Side-chain changes in a minibinder against molybdopterin-guanine dinucleotide biosynthesis protein B

The target, from Rhodospirillales and possibly a single domain of the protein, had the sequence: MRIIGIVGPSGSGKTSLLKLLIPELARRGLRVATVKHSHHGAQPDGPGDPGFEARAAGAVASLVAGPERWIKVCQESVGDEPSLNDVLARLTGADLVLIEGFKRYPHPKIEVHRPSHGRDPLWPTDASVVAVASDAPSLSGLDRPLLALGDIGAVADFLLTHCGFA

The starting 89-residue minibinder was: SKAEEAGKRLFNELVLAAKQIVEKGENIKDPKKVFEKLSSIFKKYVGKTSSRFPIEVFMNKKLYFIDLEVDGTQILRDKNGNILKIKHN

The site centred on the target strands carrying Ser62 to Ala65 and Trp70 to Ser77. The binder's first strand paired with the backbone of target Trp70, Lys72 and Cys74, while its first helix lay across target Val64, Ile71 and Val73. All structures and effects on binding described here came from computation rather than experiment. Each mutant was compared with its parent, the best design up to that point.

1. The Val22→Ile, Glu56→Lys mutant was predicted to associate far less readily than the parent, and had no reliable pose. Helical Val22 had nestled among target Val64, Ala65, Arg69, Trp70 and Ile71, while Glu56, in the first strand, lay against target Trp70 and Lys72. Crowding by isoleucine or repulsion between the lysines could have been responsible.

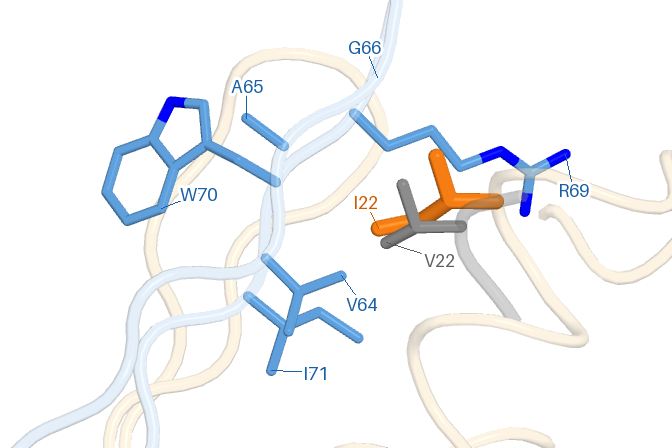
Val22→Ile on the parent's pose near target Val64, Trp70 and Ile71, with the old side chain gray, the new one orange and target residues blue. Only one of the repeated predictions is pictured each time, with dashes for its possible hydrogen bonds; the discussion ignores those that don't recur across predictions.

2. Gly7→Leu with Lys8→Thr gave much worse predicted binding than the parent, and no dependable placement. Both helical residues had only grazed target Gln75, so their contacts did not explain so large an effect.

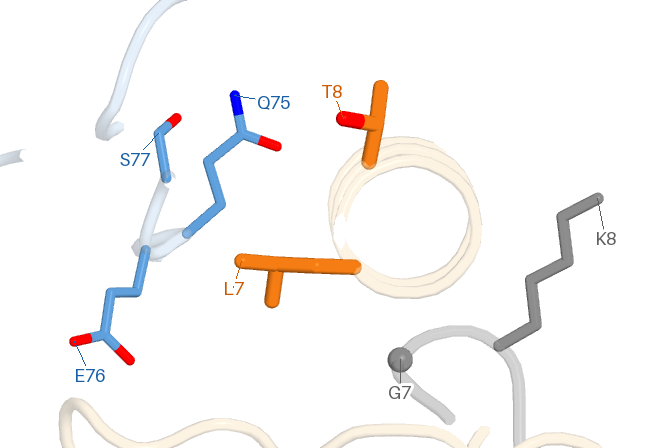
Gly7→Leu and Lys8→Thr beside target Gln75, Glu76 and Ser77.

3. When Ala18→Leu was introduced, modelled binding was greatly weakened and the pose became uncertain. The alanine methyl had pointed from the helix onto target Val64 and Ile71. Leucine is also nonpolar, but probably needed more room than this close approach allowed.

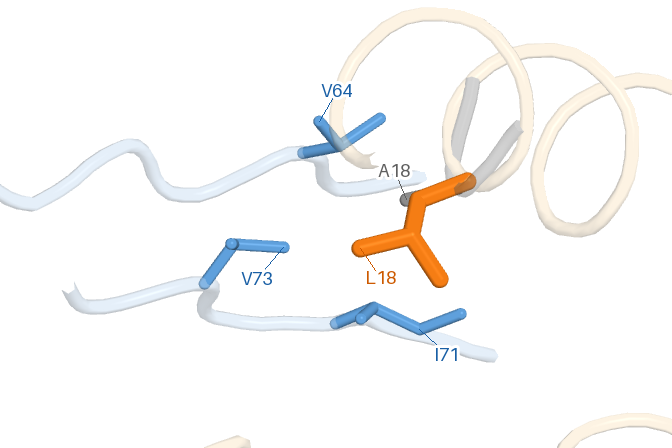
Ala18→Leu on the parent's pose, with target Val64, Ile71 and Val73.

4. With Val22→Trp and Phe58→Met, the computed interaction was undermined, leaving no trustworthy structure. Phe58, in the first strand, had rested on target Trp70 and hydrogen-bonded to its backbone. Methionine gave up that aromatic face, while tryptophan may have overfilled the space around Val22; their effects could not be separated.

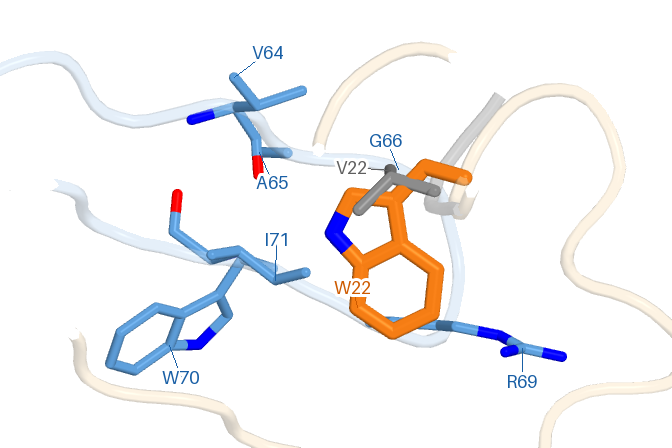
Val22→Trp on the parent's pose, among target Val64, Ala65, Arg69, Trp70 and Ile71.

5. The Phe58→Val mutant was expected to associate less readily than the parent, and could not be placed with confidence. Valine generally suits a strand, so the likelier cost was its smaller surface for covering target Trp70.

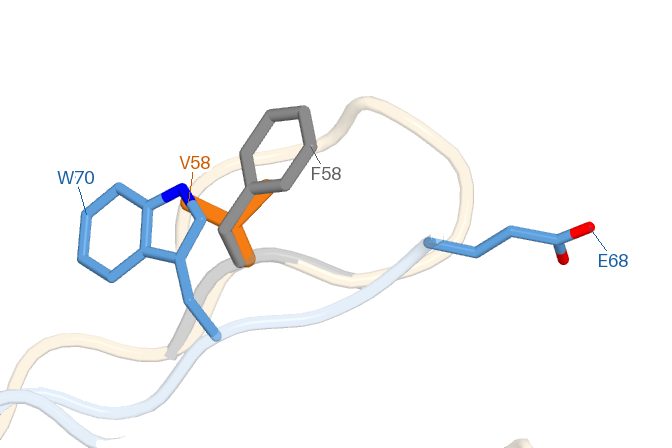
Phe58→Val on the parent's pose, near target Glu68 and Trp70.

6. Glu23→Trp gave better predicted binding than the parent. The helical glutamate had merely brushed target Val64. Tryptophan spread over target Arg31, Ala33, Val64, Gly93 and Ala94 and hydrogen-bonded to the Ala65 backbone, suggesting that its broad ring and NH donor suited this patch. Binder Lys19 also gained a hydrogen bond to the backbone of target Arg90, although binder Phe11 left target Ser62. This mutant became the parent.

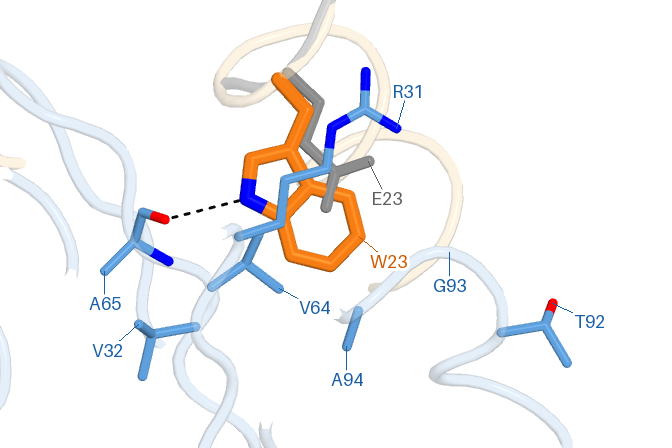
Glu23→Trp with target Arg31, Val64, Ala65, Gly93 and Ala94, the old binder superposed on the new pose.

7. When Phe58→Ile was introduced, modelled binding was weakened. Isoleucine kept both the backbone hydrogen bond and the packing with target Trp70, but binder Leu63 lost touch with that residue, and contacts gained in and just after the helix evidently did not compensate. Together with the valine and methionine mutants, this suggested a preference for an aromatic ring here.

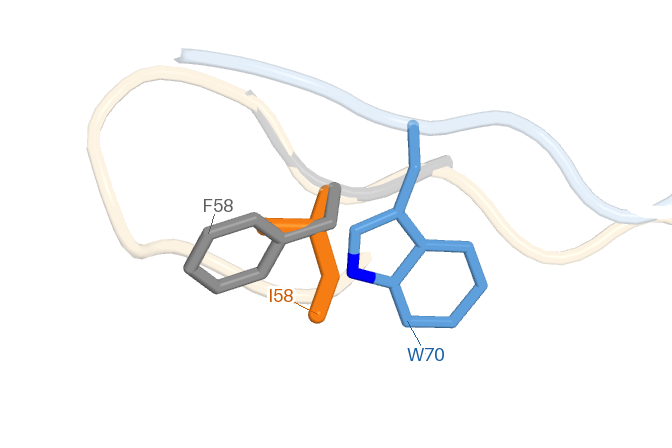
Phe58→Ile beside target Trp70, the old binder superposed on the new pose.

8. Under Val22→Glu and Trp23→Gln together, the computed interaction was severely undermined and no pose was credible. One change brought a charge to the largely nonpolar surface around target Val64 and Ile71; the other removed the ring reaching toward target Arg31 and Ala94. Either might have sufficed.

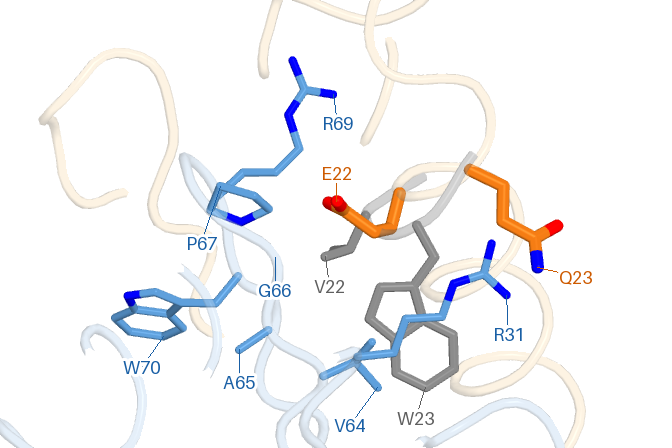
Val22→Glu and Trp23→Gln on the parent's pose, near target Arg31, Val64, Ala65 and Trp70.

9. The Arg52→Pro, Met59→Phe mutant was predicted to associate far less readily, with its position unresolved. Loop residue Arg52 had held target Glu76 through a salt bridge and backbone hydrogen bonding, and Met59, in the first strand, had leaned on target Arg69. Proline lacks both the charge and a backbone NH, a plausible liability, though the phenylalanine may have contributed.

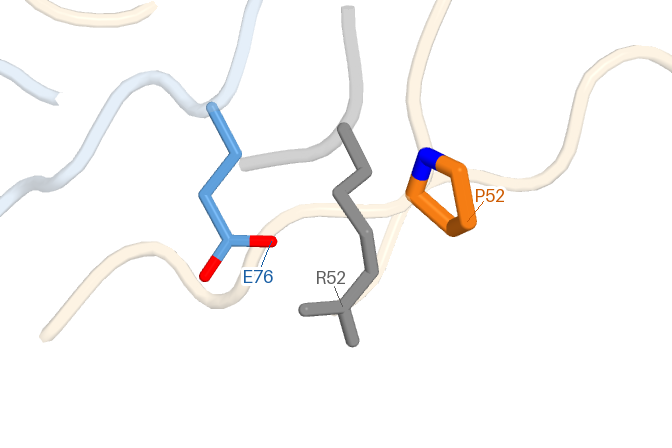
Arg52→Pro on the parent's pose, opposite target Glu76.

10. Lys19→Glu with Ile28→Arg gave much worse predicted binding and no reliable complex. Helical Lys19 had donated hydrogen bonds to the backbone of target Arg90 and Thr92, which a carboxylate cannot do. Loop residue Ile28 had bonded to target Arg69 through its backbone, and arginine there may have introduced repulsion.

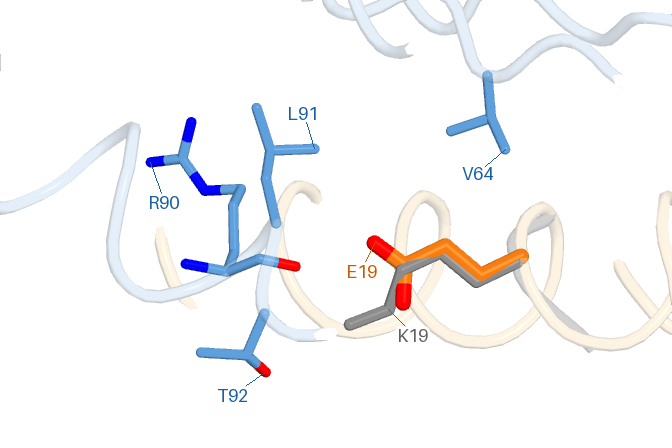
Lys19→Glu on the parent's pose, with target Val64, Arg90, Leu91 and Thr92.

11. When Asn12→Asp and Glu56→Ala were introduced, modelled binding was greatly weakened and the pose was doubtful. Helical Asn12 had touched target Arg90, which might have been expected to welcome an aspartate. Alanine, however, removed most of the side chain lying on target Trp70 and Lys72, making it the more obvious, though unproven, cause.

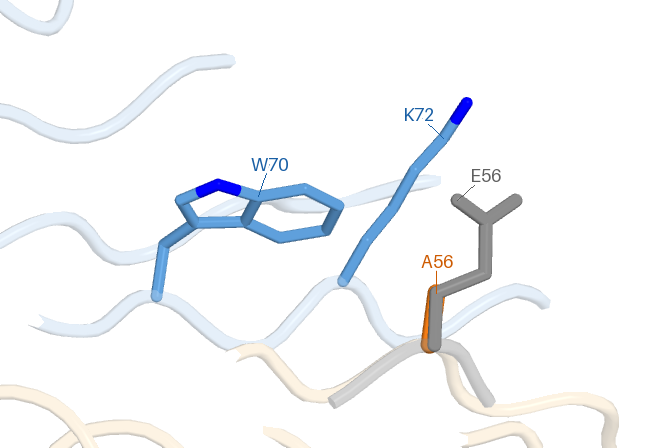
Glu56→Ala on the parent's pose, beside target Trp70 and Lys72.

12. Owing to Val22→Asp alone, the computed interaction was severely undermined, again without a credible pose. Placing a carboxylate against target Val64, Trp70 and Ile71 would carry a heavy desolvation cost. The isoleucine and tryptophan mutants hinted that size mattered too, although each had carried a second change.

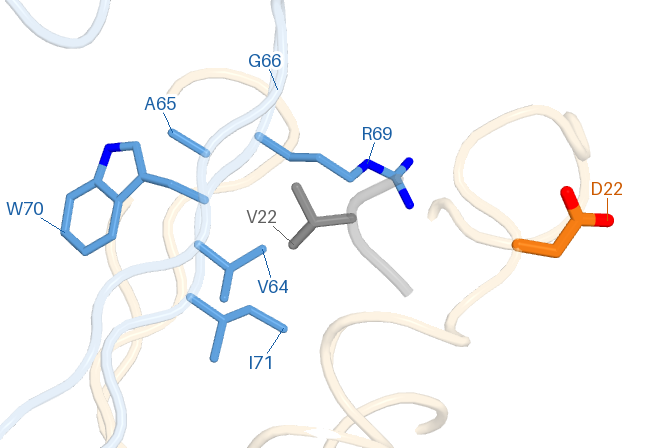
Val22→Asp on the parent's pose, among target Val64, Ala65, Trp70 and Ile71.

13. The Lys19→Leu, Val57→Thr mutant was expected to associate far less readily, and its placement was uncertain. Leucine, like glutamate earlier, could not donate Lys19's hydrogen bonds to target Arg90 and Thr92. Threonine meanwhile put a hydroxyl where strand residue Val57 had met target Ile71. Both were plausible losses.

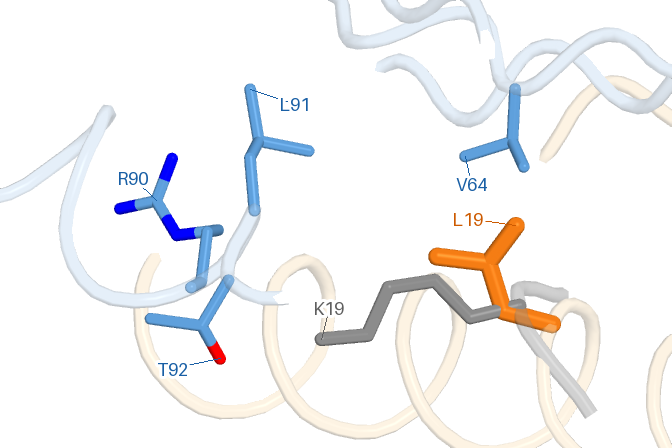
Lys19→Leu on the parent's pose, near target Arg90, Leu91 and Thr92.

14. Ile21→Phe with Pro54→Val gave far better predicted binding than the parent. Helical Phe21 packed against target Ile71, as isoleucine had. Val54 kept proline's backbone hydrogen bond to target Cys74 but not its packing on Cys74 and Glu76. Binder Glu26 and Ser51 gained hydrogen bonds to target Arg69 and Glu76, respectively, while binder Phe11 left target Gln75. Valine may have regularised the strand, or phenylalanine seated the helix better, but neither was tested alone. Both were carried forward.

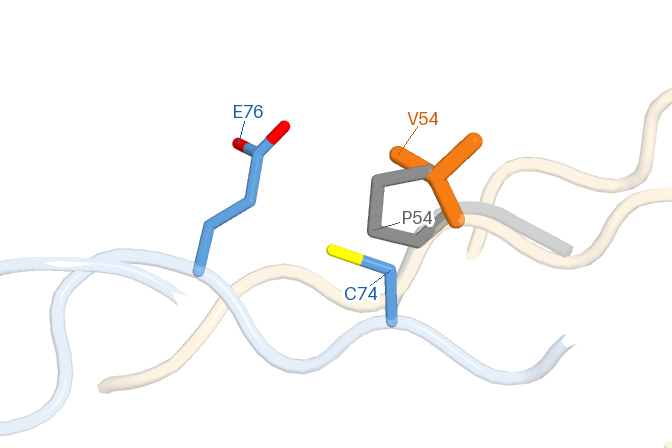
Pro54→Val with target Cys74 and Glu76.

15. When Lys8→His and Phe11→Ile were introduced into the helix, modelled binding improved. Position 8 only skimmed target Arg90 before and after. Phe11 had touched target Val60, Ala61, Ser62, Val73 and Arg90, whereas isoleucine retained only Arg90, so the contacts did not account for the gain. This mutant became the parent.

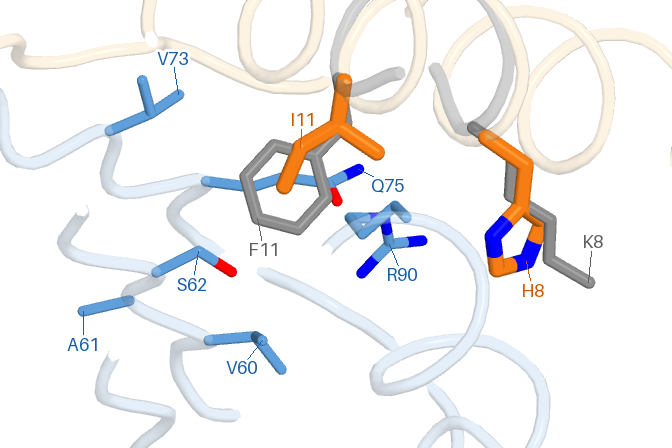
Lys8→His and Phe11→Ile near target Val60, Ser62, Val73 and Arg90.

16. With Ile11→Phe and Val15→Ile, the computed interaction was undermined. Phenylalanine again spread over target Val60 to Ser62 and Val73, and reached Gln75. Helical Ile15 added target Ser62 to valine's contacts with Val73 and Arg90. Binder Phe53 gained contact with target Val73, but binder Glu56 lost its salt bridge to target Lys72. The added bulk may have shifted the binder, though neither change could be singled out.

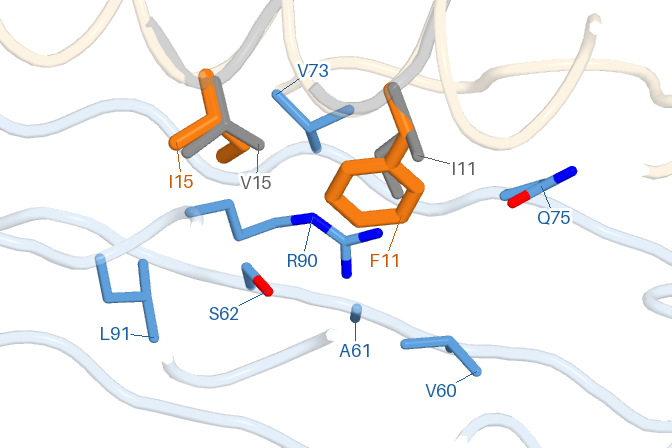
Ile11→Phe and Val15→Ile near target Ser62, Val73, Gln75 and Arg90.

The best design was therefore mutant 15, carrying Lys8→His, Phe11→Ile, Ile21→Phe, Glu23→Trp and Pro54→Val. It was predicted to bind far better than the starting design, with a confidently modelled interface.

Its sequence was: SKAEEAGHRLINELVLAAKQFVWKGENIKDPKKVFEKLSSIFKKYVGKTSSRFVIEVFMNKKLYFIDLEVDGTQILRDKNGNILKIKHN

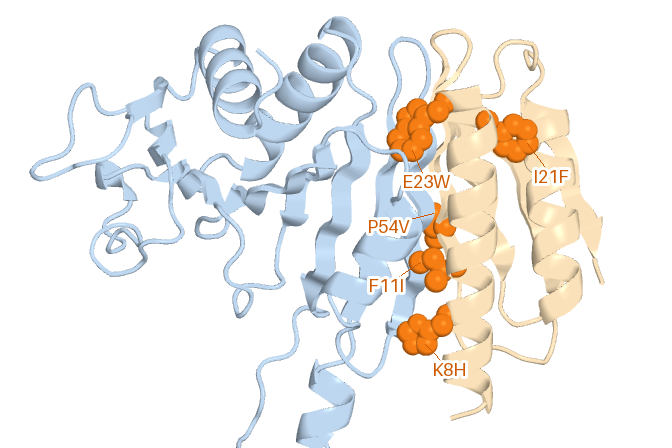
The final complex, with the target pale blue, the binder pale orange and the side chains differing from the start as orange spheres.

Overall, the predictions favored a binder that paired its backbone with the target strand from Trp70 to Glu76 and fitted a helix closely over target Val64, Ile71 and Val73. On the helix, they favored small nonpolar residues at positions 18 and 22, and a tryptophan at 23 to cover the patch by target Arg31, Gly93 and Ala94. On the strand, they favored phenylalanine at 58 against target Trp70.

With less certainty, because the evidence came from paired changes, they favored Lys19 as a donor to the target backbone at Arg90 and Thr92, Arg52 opposite target Glu76, and Glu56 opposite target Lys72. Phe21 with Val54, and His8 with Ile11, were supported as pairs. The changes to avoid were added bulk at 18, negative charge and possibly bulk at 22, and loss of the ring at 58. A broader spread of contacts did not in itself ensure better predicted binding.